The target, a YpoC family protein from Bacillales: MIAVNKQLISQIAVDDWYAKWDKLSSQIHEAHATRNGQAGQFMLEGIAHFIDFLCKASEIERYDAQQSYELLPLNSGERLAFVQGNPAQYASYRQLDELYKETKKRCARLRI

The starting binder, an antibody Fv: VH: EVKLLESGGGLVQPGGSLKLSCAASGFTIEDSFLNWVRQAPGKGLEWIGEITRDASEINYTPSLKDKFIISRDNAKNTLYLQMIKVRSEDTALYYCVRRPIGPTAKPSWGQGTLVTVSA VL: QAVVTQESALTTSPGETVTLTCRSSTGDGTYLFRTNWVQEKPDHLFTGLIGGFGHRYPGVPARFSGSLIGDKAALTITGAQTEDEAIYFCALRYFLHEVFGGGTKLTVL

Here is the predicted structure of the unmutated complex.
Amino acid sequence: MIAVNKQLISQIAVDDWYAKWDKLSSQIHEAHATRNGQAGQFMLEGIAHFIDFLCKASEIERYDAQQSYELLPLNSGERLAFVQGNPAQYASYRQLDELYKETKKRCARLRI
Amino acid sequence: EVKLLESGGGLVQPGGSLKLSCAASGFTIEDSFLNWVRQAPGKGLEWIGEITRDASEINYTPSLKDKFIISRDNAKNTLYLQMIKVRSEDTALYYCVRRPIGPTAKPSWGQGTLVTVSA
Amino acid sequence: QAVVTQESALTTSPGETVTLTCRSSTGDGTYLFRTNWVQEKPDHLFTGLIGGFGHRYPGVPARFSGSLIGDKAALTITGAQTEDEAIYFCALRYFLHEVFGGGTKLTVL
Repeated sequence: MIAVNKQLISQIAVDDWYAKWDKLSSQIHEAHATRNGQAGQFMLEGIAHFIDFLCKASEIERYDAQQSYELLPLNSGERLAFVQGNPAQYASYRQLDELYKETKKRCARLRI
Repeated sequence: EVKLLESGGGLVQPGGSLKLSCAASGFTIEDSFLNWVRQAPGKGLEWIGEITRDASEINYTPSLKDKFIISRDNAKNTLYLQMIKVRSEDTALYYCVRRPIGPTAKPSWGQGTLVTVSA
Repeated sequence: QAVVTQESALTTSPGETVTLTCRSSTGDGTYLFRTNWVQEKPDHLFTGLIGGFGHRYPGVPARFSGSLIGDKAALTITGAQTEDEAIYFCALRYFLHEVFGGGTKLTVL
């Protein structure tokens, strides 16, 4: 299991990271609600931003779905694979939103 | 000893196809991400793409996406690069690169195989 | 498309400290944490030196170090040796793909 660097998951760092998701999630919700076809593009940005945070906080170069990470919630490998394979689907948006929320909560527990 | 040996290079006409191989020894490739990188004569390095351990994800340099197909056969311990409708600017040495799983594991480079595209 | 820029050539002497730099044309330092450094010697002998986060790979001499300086990644050779004469490439990782710099030819006189 790859450990998190606890100094890289401060409340400020996590809040700044999550704030971008708040903006993206609003755009993705609107894209689905208006059926404007842009949900997939914003989802790819959200996925990239999630994986980038994992890599920084765990001090790794590459995300590997078969690797266990201290930072990530349960079953994250399968959940991220589903989201990456189906970025335009509403179910993928909900799954990614759950991953963001769970990871933020997990960072708060790991800080202590 | 970790070793990577590229093969399948040679002379090919523009518009032709060619499939390169990279045979690995001293490790099982199923434990590594694998890359193709090329170097045109007198030029620097160009990253072509990367394939994950189980081939579930394959990523290319965006401008090269439709020119190459990366695949792997873990049972044969071999990585492949299919070249499609080659052009003169595809003349280069082609290298495979092992990216081991792990936060700090050292990459291994092959010796390269030369592809020459000439009318 | 992002372009990765390195010095084309640098000259140093044995025992001196030299720093090679690597930057993205976008000017954003966000992706520099995963910068890799690779050495090319004759004839096309490639050796990884520095991985992400400035990590020196096993077997690489301690005189090689990686760091971030502002909007640049840097490779520093502290006490250059004649065998360090080579071409040095950096690679910046943009999520799912990498871009190599043009390479720096280091001459050690």

The site combines a helical surface, including target A48, D52, C55 and K56, with a loop running from E59 to Q67. The light chain initially covers the helix and the start of the loop, the heavy chain covers its far end, and both meet at target R62. Numbering is sequential along each chain. All structures and binding outcomes here are computed predictions, not measurements. Each trial mutates the parent, the best design so far.

## Trial 1: heavy-chain E50D

Q: Heavy-chain E50 forms a salt bridge with target R62. Is the E50D variant predicted to be a stronger binder than the parent, or a weaker one?

A: A weaker one, with no reliable pose. Aspartate keeps the charge but is one carbon shorter, so it probably reaches the arginine less well.

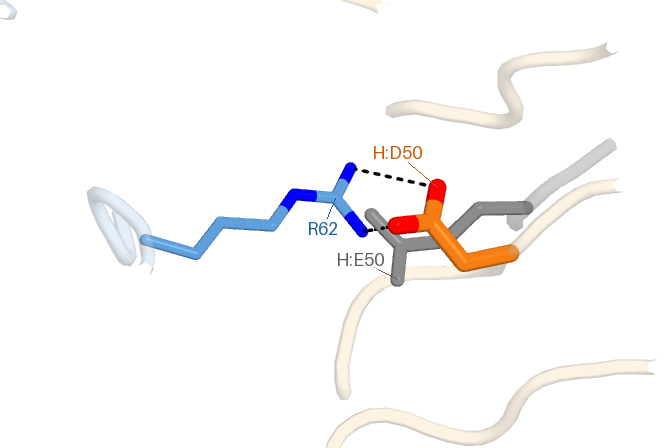
Heavy-chain E50D beside target R62, with the old side chain gray, the new one orange and the target blue. Here and below, any dashes link polar atoms that lie close in one sampled model; the discussion ignores those that don't recur across predictions.

## Trial 2: heavy-chain R99H/light-chain T30I

Q: Heavy-chain R99 lies against target R62 despite their like charges, and light-chain T30 has no steady contact. Does predicted binding survive R99H/T30I intact?

A: No, it weakens. The pose is uncertain, and neither mutation can be blamed alone.

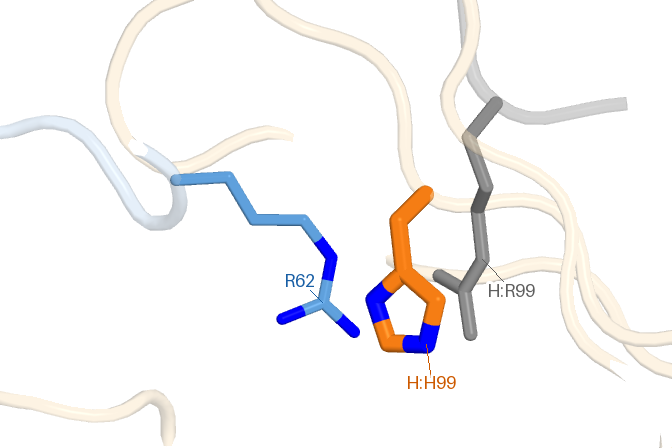
Heavy-chain R99H beside target R62.

## Trial 3: light-chain F53T

Q: Light-chain F53, in CDR-L2, rests on target K56, E59 and I60. Does F53T leave modelled binding better or worse?

A: Far worse, without a dependable pose. Small, polar threonine probably cannot cover the surface that the ring does.

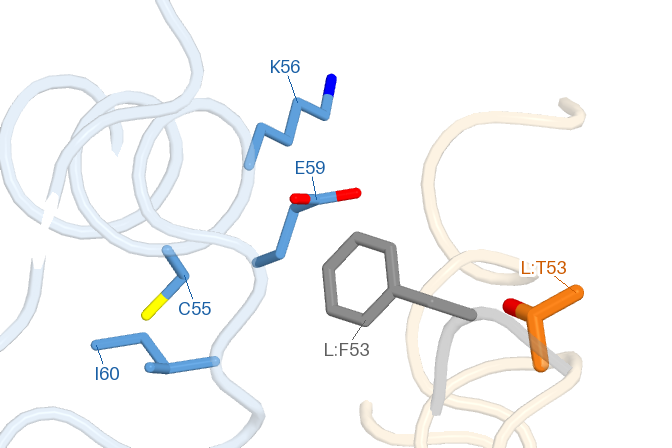
Light-chain F53T with target C55, K56, E59 and I60.

## Trial 4: light-chain R93D

Q: Light-chain R93 presses against target R62, another positive residue. Should we expect a stronger or weaker binder from R93D?

A: A much weaker one, with no trustworthy pose. Reversing the charge looks attractive, but aspartate may sacrifice packing and crowd the binder acids already around that arginine.

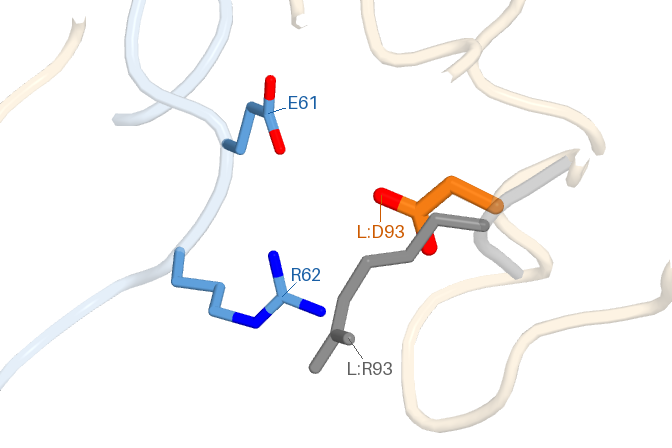
Light-chain R93D with target E61 and R62.

## Trial 5: light-chain F53Y/R93K

Q: Light-chain F53 meets target K56, E59 and I60, while light-chain R93 meets target R62. Does computed binding survive the conservative pair F53Y/R93K?

A: No, it drops sharply, and no clear pose emerges. The added hydroxyl, the lost guanidinium group or both could be responsible.

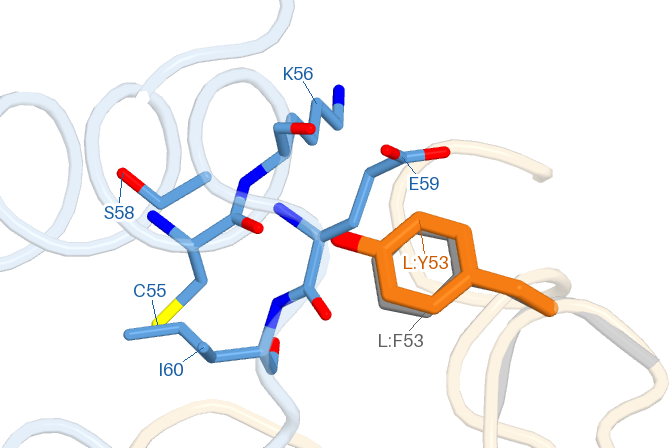
Light-chain F53Y with target C55, K56, S58, E59 and I60.

## Trial 6: heavy-chain F33R/light-chain F33Y

Q: Heavy-chain F33 lies on target R62 and D64, and light-chain F33 on target D52, C55 and K56. Is predicted binding better or worse with F33R/F33Y?

A: Much worse, with an unresolved pose. Another positive charge beside target R62 is a plausible cause, though this trial cannot separate the mutations.

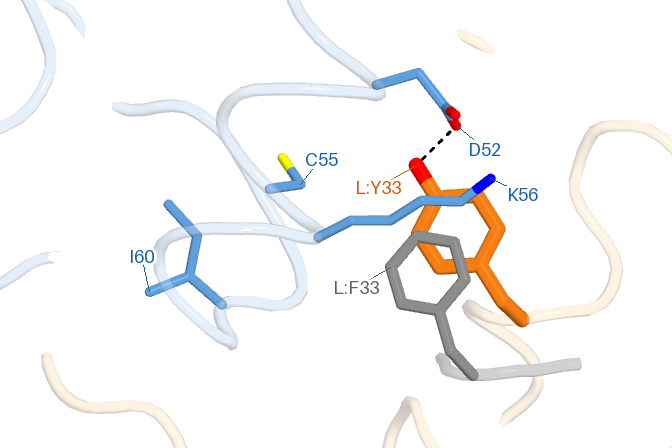
Light-chain F33Y with target D52, C55, K56 and I60.

## Trial 7: light-chain G51V

Q: Light-chain G51, a framework residue, grazes target E61. Does G51V give a stronger or weaker predicted binder?

A: A weaker one, which cannot be placed confidently. Valine may crowd this spot or strain a backbone shape that glycine allows.

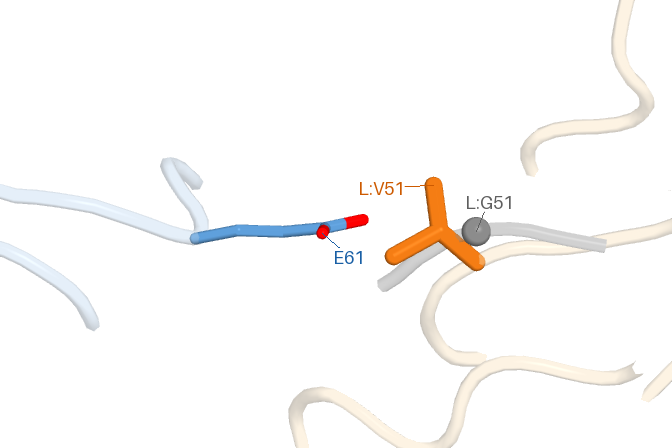
Light-chain G51V beside target E61.

## Trial 8: light-chain F53I/F95M

Q: Light-chain F53 covers target K56, E59 and I60, and light-chain F95 touches target A48. Does modelled binding come through F53I/F95M intact?

A: No, it weakens greatly, leaving no convincing pose. Both replacements are hydrophobic, which suggests that ring size or shape matters at one or both positions.

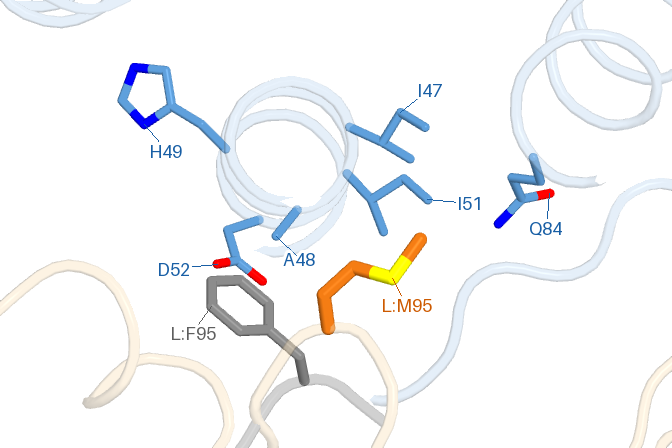
Light-chain F95M with target I47, A48, I51, D52 and Q84.

## Trial 9: heavy-chain P103L

Q: Heavy-chain P103, in CDR-H3, only brushes target E59 and I60. Does P103L leave predicted binding better or worse?

A: Better, and this variant becomes the parent. Leucine packs against target E59 and E61. Heavy-chain I101 gains a backbone-to-backbone hydrogen bond with target E61, and light-chain Y57 also reaches that residue, although light-chain F33 loses target C55 and K56. Replacing proline probably frees CDR-H3 to settle along the target loop.

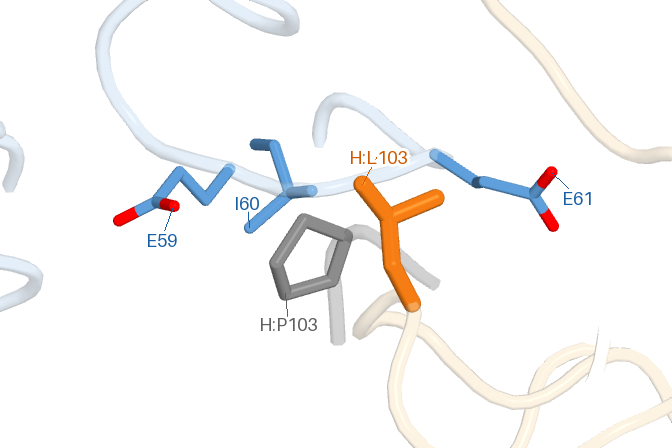
Heavy-chain P103L with target E59, I60 and E61.

## Trial 10: heavy-chain G102K/light-chain F33Y

Q: Heavy-chain G102 skims target E59 and I60, and light-chain F33 now just grazes target D52. Does computed binding survive G102K/F33Y intact?

A: Yes, and it improves, so both mutations carry forward. Neither new residue makes much contact, but heavy-chain L103 gains a backbone hydrogen bond with target E59. Lysine may suit the nearby acids, target E59 and E61, though its contribution is not isolated.

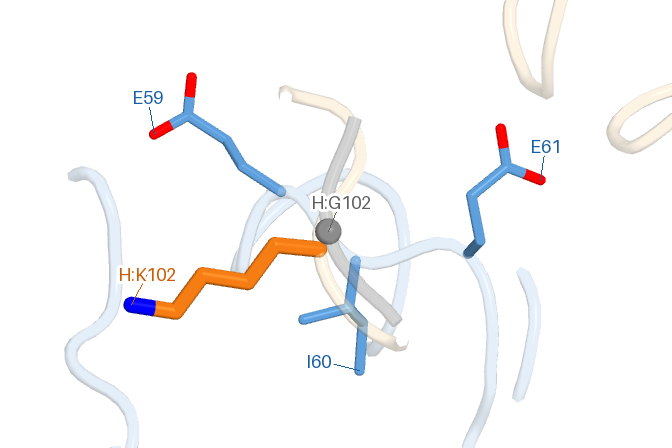
Heavy-chain G102K with target E59, I60 and E61.

## Trial 11: heavy-chain I101L/light-chain T30N

Q: Heavy-chain I101 rests on target I60 and bonds to the backbone of target E61, while light-chain T30 touches target E45. Is binding expected to be better or worse with I101L/T30N?

A: Far worse. Leucine keeps those contacts and adds target I2, but asparagine finds no steady partner. Light-chain R34 and G52 also lose hydrogen bonds to target E61, which may explain the drop, whichever mutation causes it.

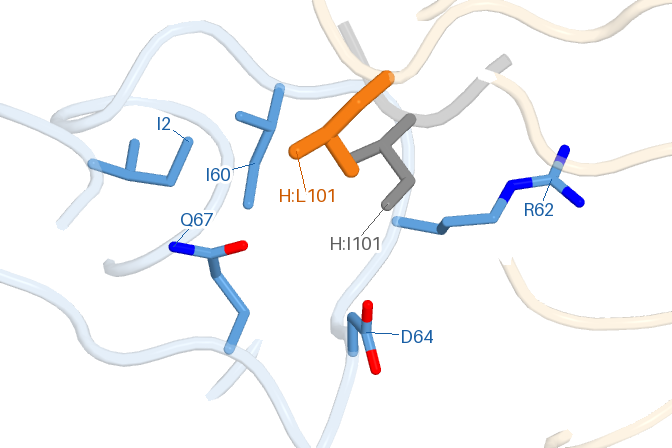
Heavy-chain I101L with target I2, I60, R62, D64 and Q67.

## Trial 12: light-chain R93F

Q: Light-chain R93 still holds its positive charge near target R62. Is the R93F variant modelled as stronger or weaker than the parent?

A: Weaker. Phenylalanine removes the like-charge pairing and packs against target R62, so the contacts do not explain the loss.

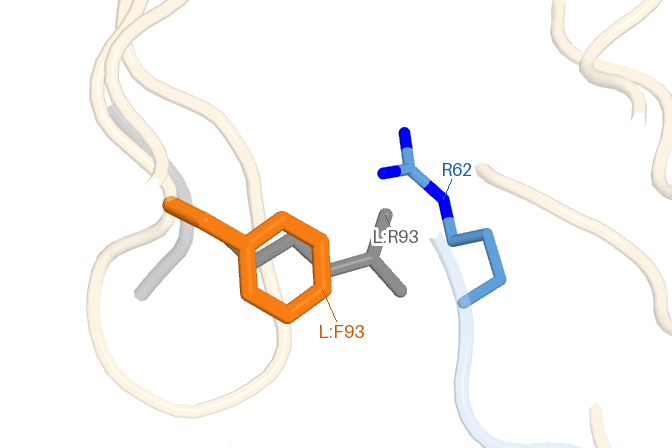
Light-chain R93F beside target R62.

## Trial 13: heavy-chain R99I/light-chain Y31S

Q: Heavy-chain R99 sits near target R62, and light-chain Y31 lightly touches target L44, E45 and A48. Does predicted binding survive R99I/Y31S?

A: Yes, and it improves, giving a new parent. Isoleucine packs against target R62, and serine hydrogen-bonds to target D52. Reduced repulsion, the new bond or both apparently outweigh lost contacts with target E45 and the target E61 backbone.

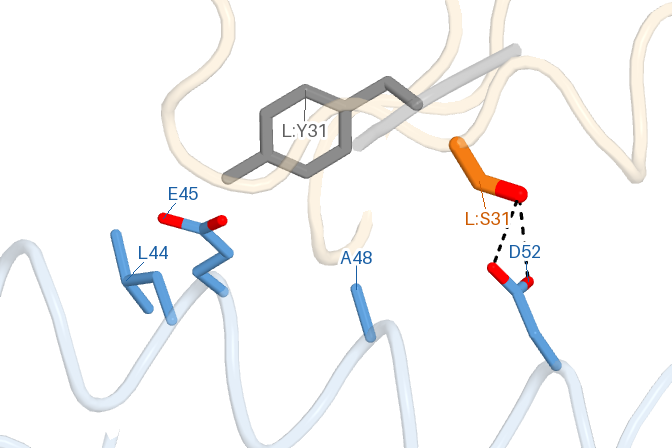
Light-chain Y31S with target L44, E45, A48 and D52.

## Trial 14: heavy-chain R53Y

Q: Heavy-chain R53, in CDR-H2, has a salt bridge with target D64 and a hydrogen bond to target Q67. Does R53Y make computed binding better or worse?

A: Better, and the mutation is kept. Tyrosine gives up the salt bridge but both bonds to and lies against target Q67. Heavy-chain N35 gains a hydrogen bond to target R62, and heavy-chain T52 meets target D64. The closer fit seems to compensate, even with acidic heavy-chain D54 now near target D64.

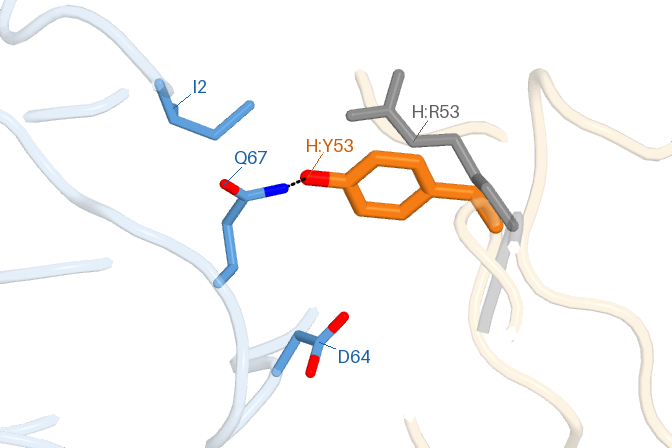
Heavy-chain R53Y with target I2, D64 and Q67.

## Trial 15: light-chain F53L

Q: Light-chain F53 now sits on target D52, C55 and K56. Is F53L predicted to give a stronger or weaker binder?

A: A far weaker one. Leucine retains target C55 and K56 but loses D52, as does light-chain S31. The ring may help seat neighboring light-chain loops on the helix.

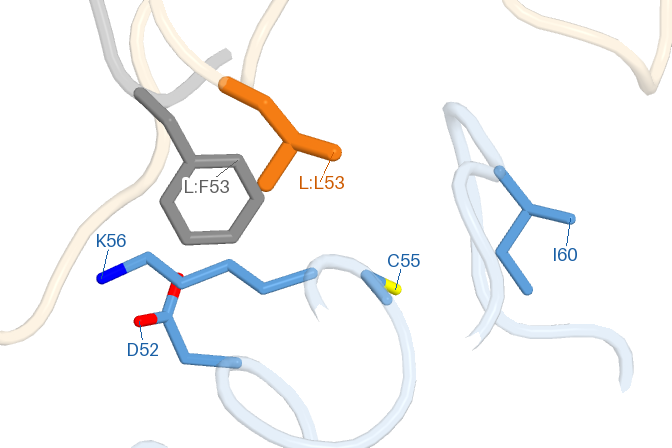
Light-chain F53L with target D52, C55, K56 and I60.

## Trial 16: light-chain G29S/E98W

Q: Light-chain G29 brushes target L44 and A48, and light-chain E98 forms a salt bridge with target R62. Does modelled binding withstand G29S/E98W?

A: No, it falls steeply, and the pose shifts. Serine has no stable contact, and tryptophan only grazes target E61. Target R62 loses both this salt bridge and its bond to heavy-chain N35, a likely cause, although E98W is not tested alone.

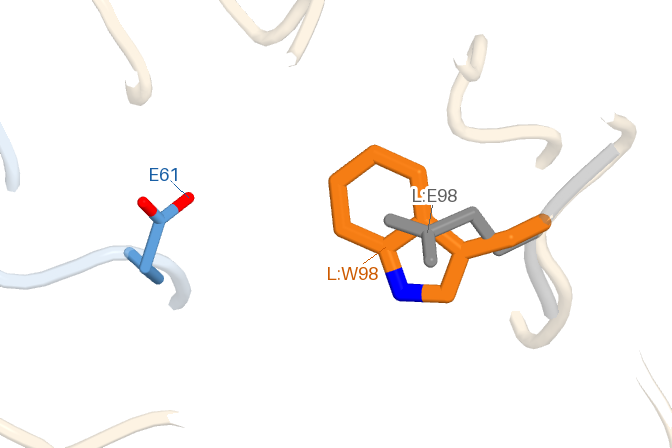
Light-chain E98W beside target E61.

## What this target wants

The best design comes from trial 14 and is predicted to bind far better than the start. It carries heavy-chain R53Y/R99I/G102K/P103L and light-chain Y31S/F33Y.

Its sequence: VH: EVKLLESGGGLVQPGGSLKLSCAASGFTIEDSFLNWVRQAPGKGLEWIGEITYDASEINYTPSLKDKFIISRDNAKNTLYLQMIKVRSEDTALYYCVRIPIKLTAKPSWGQGTLVTVSA VL: QAVVTQESALTTSPGETVTLTCRSSTGDGTSLYRTNWVQEKPDHLFTGLIGGFGHRYPGVPARFSGSLIGDKAALTITGAQTEDEAIYFCALRYFLHEVFGGGTKLTVL

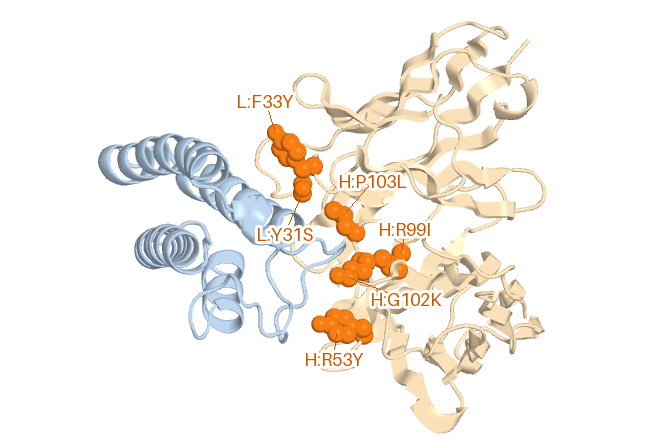
The final complex, with the target pale blue, the binder pale orange and the mutated side chains as orange spheres.

Around target R62, the predictions favor long acidic side chains at heavy-chain E50 and light-chain E98, a hydrogen bond from heavy-chain N35, and packing from heavy-chain F33 and I99. They also favor keeping light-chain R93 despite its charge.

Along target E59 to E61, they favor backbone hydrogen bonds from heavy-chain I101 and L103, with the leucine adding packing and light-chain N36 and G52 also bonding to target E61. Farther along, heavy-chain Y53 offers target Q67 both a ring and a hydrogen bond.

On the helices, the preferred design uses aromatic rings at light-chain F53 and F95, while light-chain S31 and R34 give target D52 a small polar partner and a positive one.

The predictions argue against shortening or removing the acids around target R62, enlarging light-chain G51, or replacing light-chain F53 or R93. Every variant that changes either of those last two is predicted to bind worse, even when the swap looks conservative or the charge looks better matched.